# An antibody Fv against a Verrucomicrobiales endonuclease

The target is an endonuclease from Verrucomicrobiales: MLTPTDIAEYGERHVEKWLIEHGYRCYHHKQLHGSKDLEARSDENNLLIHVSASLEPRHAPDLTQTDHDSVCARAMMLGFDPWMAQVQVDRHGDLFGEIEWKKLK

The starting binder is an antibody Fv, made of VH and VL: VH: QVQLVQSGGGVVQPRRSLRLSCAASGFTLSNSVMHWVRQAPGKGLEWVAVIAPERDYKYYADSVKGRFTVSRDNSKNTLYLQMNSLRAEDTSVYYCARARFSLFENLRPDMYFDTWGQGTLVTVSS VL: QPVLTQPPSASGSPGQRVTISCSGSSSKFGRVYINWYQQLPGTAPKLLIYSNNKRPSGVPDRFSGSKSGTSASLAISGLQSEDEAVYYCAAYVYKRQLNYVFGGGTKLTVL

In silico complex, binder last:
């Protein structure tokens, strides 16, 4: 029943929830095409996060080299740390397992 | 000088309500993850509730879920715990606490309470 | 939900070294960080150790933490009478949401 767009939106919401629960303030660029990057800011550090989501049991895909390089370049320009968050959701959009965090570069 | 000053405790009868306050100074409460922790007389510490910064995500221990509500007033830099349908087993000293995080290479967090309020006794007695 | 187990009591004489253990019931214990809190009589808890072995500013270095396998330890060297308190280990656990678990506490008596 979930569309690919639904899965991506649930994944982003779960990552935002995680970041806010861990003391970050989140901002995302709704106008970034093809990719949902989140900015997360705190008193300690700032993160640029690419969210990758899938319906369980499928693993969330890794970034292509092009997307990896794009996220890293944007993070460098902002002075942020670049990350990928990989998220699995169930058929109801609930988090399946834990969010997997991978530092880029 | 980071500080949490609590108020609002007292003696109440079962099934009544009480609201606890926790006023913060030296930091902006709405930018922090805040918790409530309680301690029954002569007993250990029990986690009660959390409110995240932005968007007010809130979670509760099973023992209080549906009866307690955590909230904050950003204009007063004050955290609240609304306790409804109080029971004898809710008798405790209630602490508010500020969470801090240490995040590591794969964003595996540690969370710890670096600042505690002085505690407020709530006694539920018939 | 993980359970953190501490001995209910410990004791030592001034100048001695004592250790307080904290053990986990879950295979995931190796993946969580252990914090320690000191609660002096009639006061709020105070952070003593975080991230297994780190001391916040103002905590004397005679307090140290370690973690190995399914067990964590708080060590207090040069024991002083003012160290008489209850010591709690604690762990942050995230599964779908925040959760924080305390051990049962160890009452340290200084003889």
């Amino acid at each position: 029943m979930l569309t690919p767009t639904d899965i991506a939106e649930y994944g982003e919401r779960h990552v935002e929830k995680w970041l806010i629960e861990h003391g970050y303030r989140c901002y995302h660029h709704k106008q970034l095409h093809g990719s949902k990057d989140l900015e997360a800011r705190s008193d300690e550090n700032n993160l640029l996060i690419h969210v990758s989501a899938s319906l369980e049991p499928r693993h969330a895909p890794d970034l292509t080299q092009t997307d990896h390089d794009s996220v890293c370049a944007r993070a460098m320009m902002l002075g942020f740390d670049p990350w990928m968050a990989q998220v699995q959701v169930d058929r109801h959009g609930d988090l399946f397992g834990e969010i997997e965090w991978k530092k880029l570069k | 000088q980071v500080q949490l000053v609590q108020s609002g405790g007292g003696v109440v009868q079962p099934r009544r309500s009480l609201r606890l306050s926790c006023a913060a100074s030296g930091f902006t409460l709405s930018n922090s993850v805040m918790h409530w922790v309680r301690q029954a007389p002569g007993k250990g510490l029990e986690w009660v509730a959390v409110i995240a910064p932005e968007r007010d995500y809130k979670y509760y221990a099973d023992s209080v879920k549906g009866r307690f509500t955590v909230s904050r007033d950003n204009s007063k830099n004050t955290l609240y715990l609304q306790m409804n349908s109080l029971r004898a087993e809710d008798t405790s000293v209630y602490y508010c606490a500020r969470a801090r995080f240490s995040l590591f290479e794969n964003l595996r967090p540690d969370m710890y309470f670096d600042t505690w309020g002085q505690g407020t006794l709530v006694t539920v007695s018939s | 939900q993980p359970v953190l187990t501490q001995p209910p009591s410990a004791s030592g004489s001034p100048g001695q070294r004592v250790t307080i253990s904290c053990s986990g019931s879950s295979s995931k214990f190796g993946r969580v960080y252990i914090n320690w809190y000191q609660q002096l009589p009639g006061t709020a808890p105070k952070l003593l150790i975080y991230s297994n072995n780190k001391r916040p500013s103002g905590v004397p270095d005679r307090f140290s933490g370690s973690k190995s396998g399914t067990s964590a330890s708080l060590a207090i060297s040069g024991l002083q009478s003012e160290d008489e308190a209850v010591y709690y280990c604690a762990a942050y656990v995230y599964k779908r949401q925040l959760n924080y678990v305390f051990g049962g506490g160890t009452k340290l008596t200084v003889l």

Numbering runs sequentially along each chain and follows no antibody convention. Binder residues carry a VH or VL label, and unlabelled residues belong to the target. All structures and binding changes here are computed predictions, not experimental observations.

The site centers on a helical stretch from Glu16 to His22, which leads into a loop at Gly23 and Tyr24. In the starting design, CDR-H2 covers Ile20, while CDR-H3 and CDR-L3 meet over Trp18 and His22. CDR-H3 also reaches Glu44, Trp83 and Trp101. Each design is built on the best one so far, called the parent, and compared with it.

## The VH loops around the helix

With VH Val33Ile, VH Arg55Gln and VH Leu107Ile, the binder likely ranks far below the parent. In the parent, VH Val33 grazes the end of the helix, VH Arg55 forms a salt bridge with Glu16, and VH Leu107 rests against Trp83 and Trp101. Glutamine gives up the charge, and both isoleucines alter side-chain shape. The mutant cannot be placed reliably on the target, and no single mutation can be blamed.

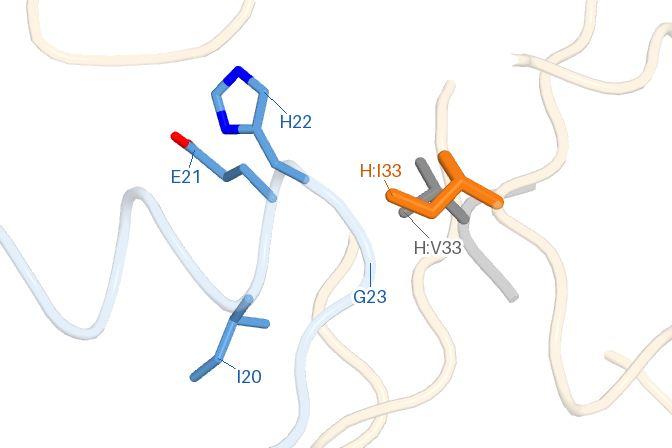
VH Val33Ile beside Ile20, Glu21, His22 and Gly23, with the old side chain gray, the new one orange and target residues blue. The close-ups each come from a single predicted structure, whose polar contacts are dashed; the discussion ignores those that don't recur across predictions.

For VH Glu105Thr, the predicted effect on binding is strongly unfavorable. The glutamate only brushes Trp83, and the mutant has no trustworthy modelled position, so contacts do not explain the loss. Removing the charge or adding a branch near the backbone might disturb the loop.

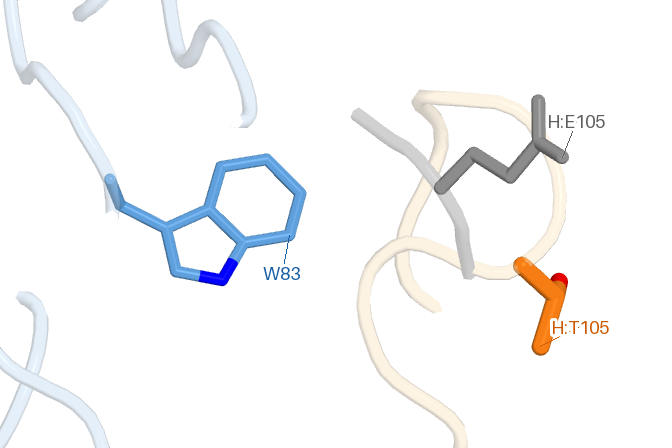
VH Glu105Thr near Trp83, with the mutant laid onto the parent's pose.

With VH Pro53Leu, predicted binding goes up. Proline lies against Ile20 and Gly23, whereas leucine covers Gly23 and Tyr24. A longer, more flexible hydrophobic side chain plausibly fits this loop better. Elsewhere, the VH Ser30 backbone gains a hydrogen bond to Arg25, VH Asn106 meets Trp101 and VL Tyr94 settles against Glu21, although VH Glu54 loses its packing with Arg25. This design becomes the parent.

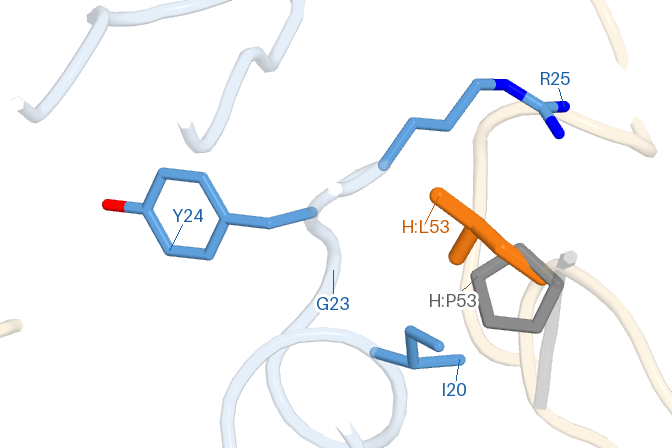
VH Pro53Leu with Ile20, Gly23, Tyr24 and Arg25.

Once VH Tyr57Pro, VH Tyr59Phe and VH Phe101Trp are introduced, the interaction is expected to weaken sharply. No dependable complex emerges, so we reason from the parent. Proline removes a ring lying on Lys17 and Ile20, phenylalanine lacks the hydroxyl for hydrogen bonds to Lys17 and Glu21, and tryptophan adds bulk against His22. Any of these could be costly.

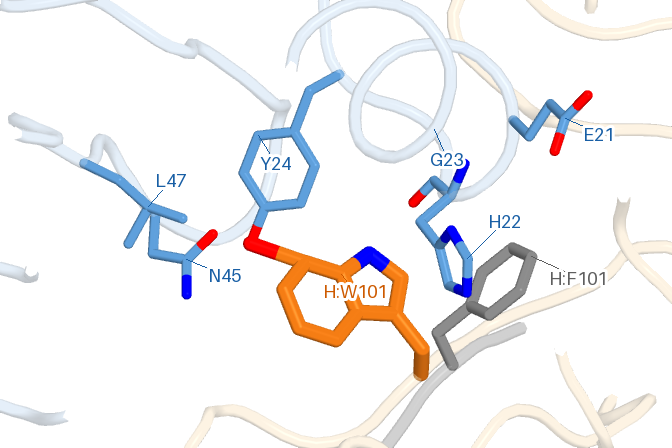
VH Phe101Trp among Glu21, His22, Gly23, Tyr24, Asn45 and Leu47.

The computed outcome of VH Ala52Leu, VH Asn106Asp and VH Pro109Val is a large loss. The original residues touch Ile20, Trp101 and the Trp18–His22 pair, respectively, but where their replacements sit is uncertain. Leucine may crowd the helix, and losing proline may loosen CDR-H3. This design cannot separate those effects from that of the added charge.

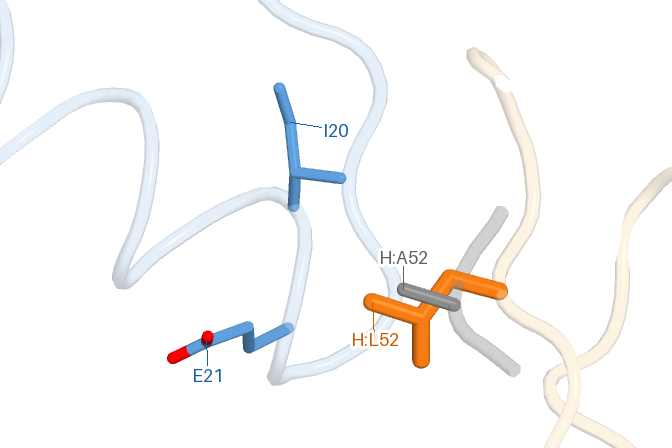
VH Ala52Leu next to Ile20 and Glu21.

Together, VH Leu53Phe, VH Asn106Tyr and VL Arg31Ile make for a much worse predicted binder. Larger rings replace side chains already fitted against Gly23 and Tyr24 in one case and Trp101 in the other. Isoleucine also cannot keep the salt bridge from VL Arg31 to Glu98. Crowding and lost charge are both plausible, though there is no reliable structure to check.

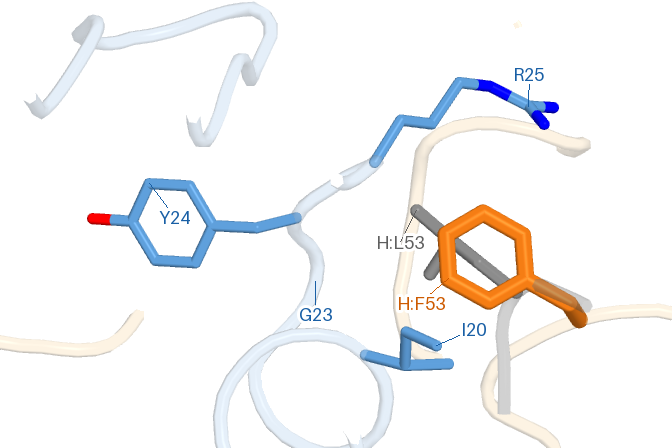
VH Leu53Phe with Ile20, Gly23, Tyr24 and Arg25.

## CDR-H1 and the tip of CDR-H3

With VH Ser32Tyr, VH Asp56Glu, VH Glu105Asp and VH Asn106Asp, the binder likely ranks above the parent. VH Tyr32 hydrogen-bonds to Asp43, where the short serine makes no lasting contact, and VH Asn31 now bonds to Asp43 too. VH Leu103 gains packing against Trp18 and His22. None of the new acidic residues touches the target steadily, and some contacts lapse, including those of VH position 106 with Trp101 and VH Leu107 with Trp18 and Trp83. The tyrosine is an attractive explanation, but it is not tested alone. All four mutations pass into the new parent.

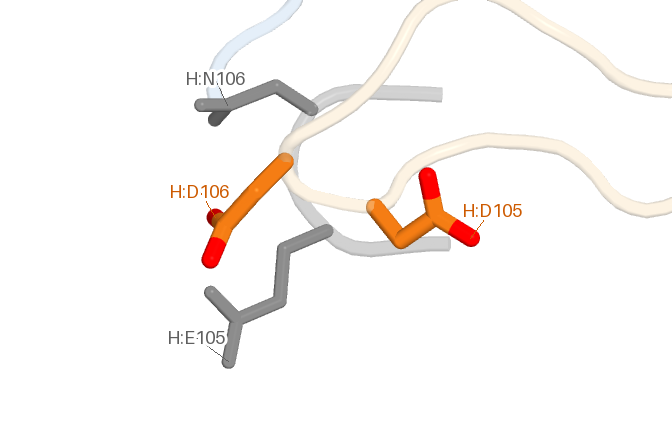
VH Asn106Asp and VH Glu105Asp, with the old binder laid onto the new pose and no target residue near enough to draw.

For VH Phe104Ile, the prediction is unfavorable. In the parent, the phenylalanine ring sits in a hydrophobic patch formed by Trp18, Leu47, Trp83 and Trp101, whereas isoleucine merely skims Asn45. VH Leu107 picks up Trp101, but the VH Asn31 bond to Asp43 and the VH Arg108 salt bridge to Glu98 disappear. Hydrophobicity alone seems insufficient here, and the ring's size and flatness probably matter.

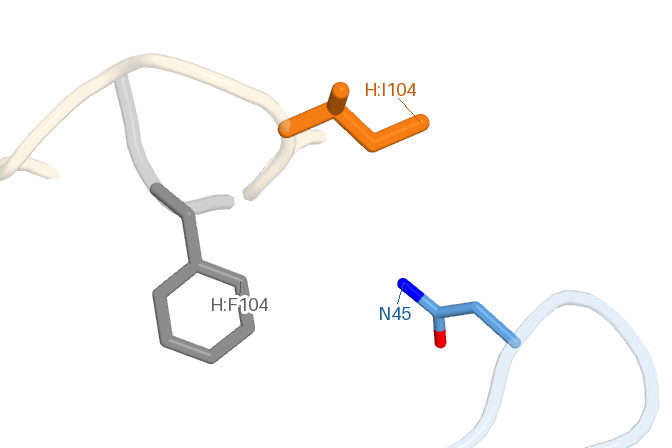
VH Phe104Ile near Asn45, with the old binder laid onto the new pose.

With VH Ser102Leu, VH Phe104Ser and VL Val93Glu, modelled binding goes down steeply. Neither VH position 102 nor VL position 93 holds a steady contact before or after. VH Ser104 keeps only a faint touch on Trp83, while VH Leu103 shifts from His22 and Tyr24 to Trp83, and VL Leu98 leaves Glu21. The missing ring is the natural suspect, although three residues change at once.

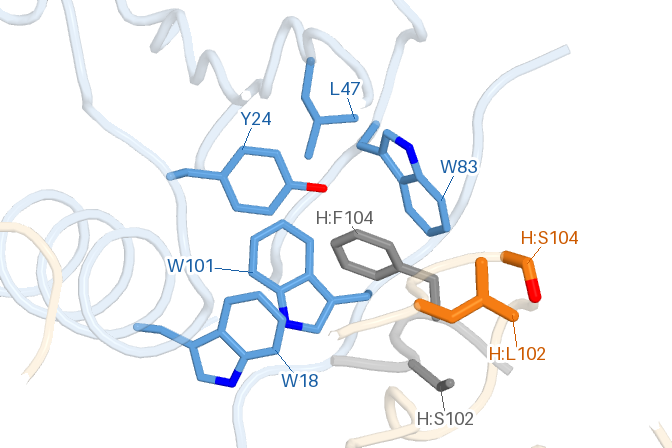
VH Phe104Ser and VH Ser102Leu with Trp18, Tyr24, Leu47, Trp83 and Trp101.

Once VH Phe104Ser is introduced alone, the predicted interaction weakens greatly. Serine again leaves the hydrophobic patch, and VH Leu103 again loses His22 and Tyr24. A regained hydrogen bond from VH Tyr59 to Lys17 does not compensate. This mutation is therefore enough for a large loss, perhaps partly because the ring positions its neighbor.

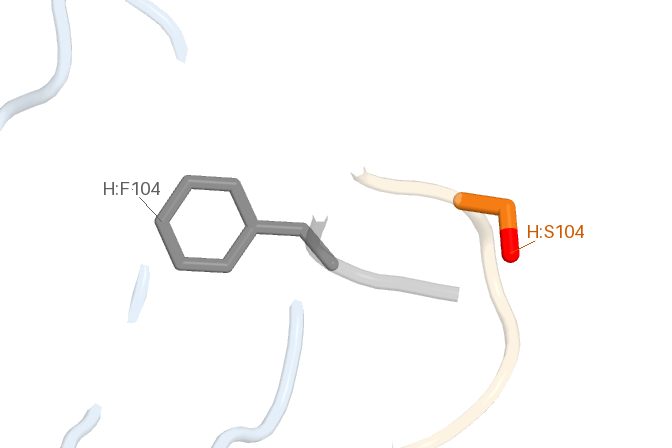
VH Phe104Ser, with the old binder laid onto the new pose and no target residue near enough to draw.

The expected outcome of VH Tyr32Phe, VH Phe101Asn and VH Arg108Ile is a heavy loss. Each removes something the parent uses: the hydroxyl facing Asp43, the ring against His22 and the charge paired with Glu98. The mutant's placement is unresolved, as is each mutation's share of the effect.

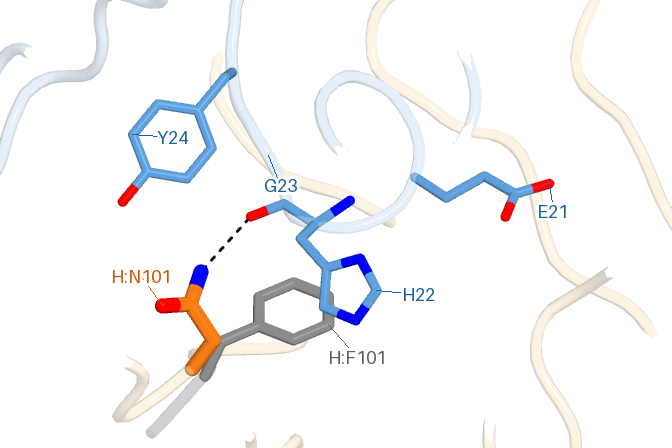
VH Phe101Asn beside Glu21, His22, Gly23 and Tyr24.

## Ile20, Glu21 and the tryptophan patch

Together, VH Asn31Ser, VH Ala52Thr and VL Leu98Ile make for a better predicted binder. VH Thr52 keeps the contact with Ile20 and extends it to Glu21, and VL Ile98 rests on Glu21 as leucine does. VH Ser31 gives up hydrogen bonds to Arg25 and Asp43, while VH Leu53 loses packing with Arg25 and VH Glu54 with Ile20. Threonine may fill a small gap over the helix, but the contacts do not clearly explain the net gain. This design becomes the parent.

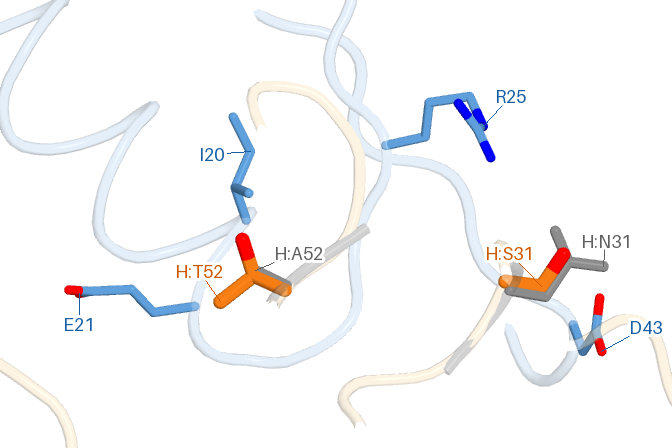
VH Asn31Ser and VH Ala52Thr with Ile20, Glu21, Arg25 and Asp43.

With VH Phe104Ser, VH Leu107Gly and VL Gly30Ala, the binder likely ranks below the parent. VH Phe104 has no steady target contact in this parent, and the serine just brushes Trp83. VH position 107 touches only lightly with either residue, and VL position 30 makes no lasting contact. VH Leu103 once more trades His22 and Tyr24 for Trp83, which may outweigh a new salt bridge from VH Asp105 to Lys103.

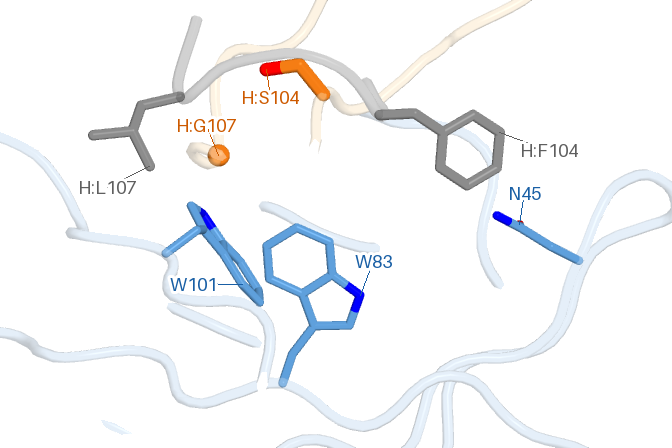
VH Phe104Ser and VH Leu107Gly near Asn45, Trp83 and Trp101.

For VH Phe104Ser alone on this parent, the prediction is strongly unfavorable. Direct contacts cannot explain this, since the ring has no steady ones to lose and serine only grazes Trp83. Several contacts even appear, including the salt bridge to Lys103. However, VH Leu103 loses His22, as it does in every design carrying this serine, which suggests that the ring helps organize CDR-H3. The milder loss in the preceding design hints that its other mutations partly compensate.

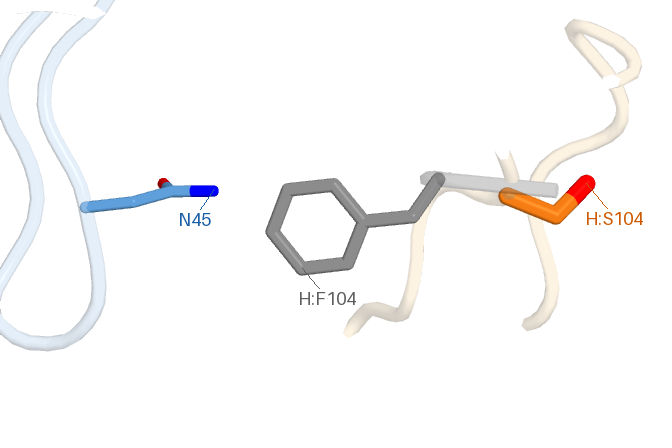
VH Phe104Ser near Asn45.

## The whole interface

The best design carries VH Asn31Ser, VH Ser32Tyr, VH Ala52Thr, VH Pro53Leu, VH Asp56Glu, VH Glu105Asp, VH Asn106Asp and VL Leu98Ile. It is predicted to bind far better than the starting Fv.

Its sequence is: VH: QVQLVQSGGGVVQPRRSLRLSCAASGFTLSSYVMHWVRQAPGKGLEWVAVITLEREYKYYADSVKGRFTVSRDNSKNTLYLQMNSLRAEDTSVYYCARARFSLFDDLRPDMYFDTWGQGTLVTVSS VL: QPVLTQPPSASGSPGQRVTISCSGSSSKFGRVYINWYQQLPGTAPKLLIYSNNKRPSGVPDRFSGSKSGTSASLAISGLQSEDEAVYYCAAYVYKRQINYVFGGGTKLTVL

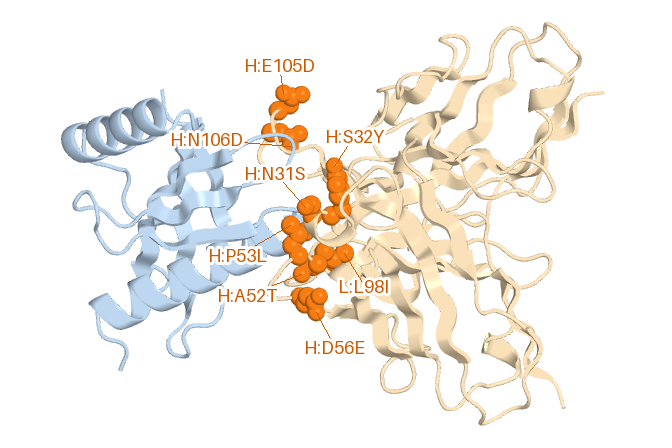
The final complex, with the target pale blue, the binder pale orange and side chains that differ from the start as orange spheres.

The predictions favor a hydrophobic and aromatic cover over Trp18 and His22, supplied by VH Phe101, VH Leu103, VH Pro109, VL Tyr92 and VL Tyr94. Alongside it, VH Tyr57 lies on Lys17 and Ile20, compact VH Thr52 spans Ile20 and Glu21, and VL Ile98 meets Glu21. Polar partners surround this core: VH Arg55 and VH Arg100 pair with Glu16 and Glu44, VH Tyr59 and VL Tyr94 hydrogen-bond to Glu21, VH Tyr32 bonds to Asp43, and VL Arg96 bonds to Lys17 and Gly97.

Single mutations give the firmest guidance. They favor leucine over proline at VH 53, phenylalanine over isoleucine or serine at VH 104, and glutamate over threonine at VH 105, where aspartate also appears acceptable. More tentatively, the combined mutations argue against removing interface arginines or tyrosine hydroxyls, and against much bulkier residues at VH 52, 53 and 101. Above all, the predictions favor keeping the ring at VH 104, even when a modelled structure shows it making no steady contact with the target.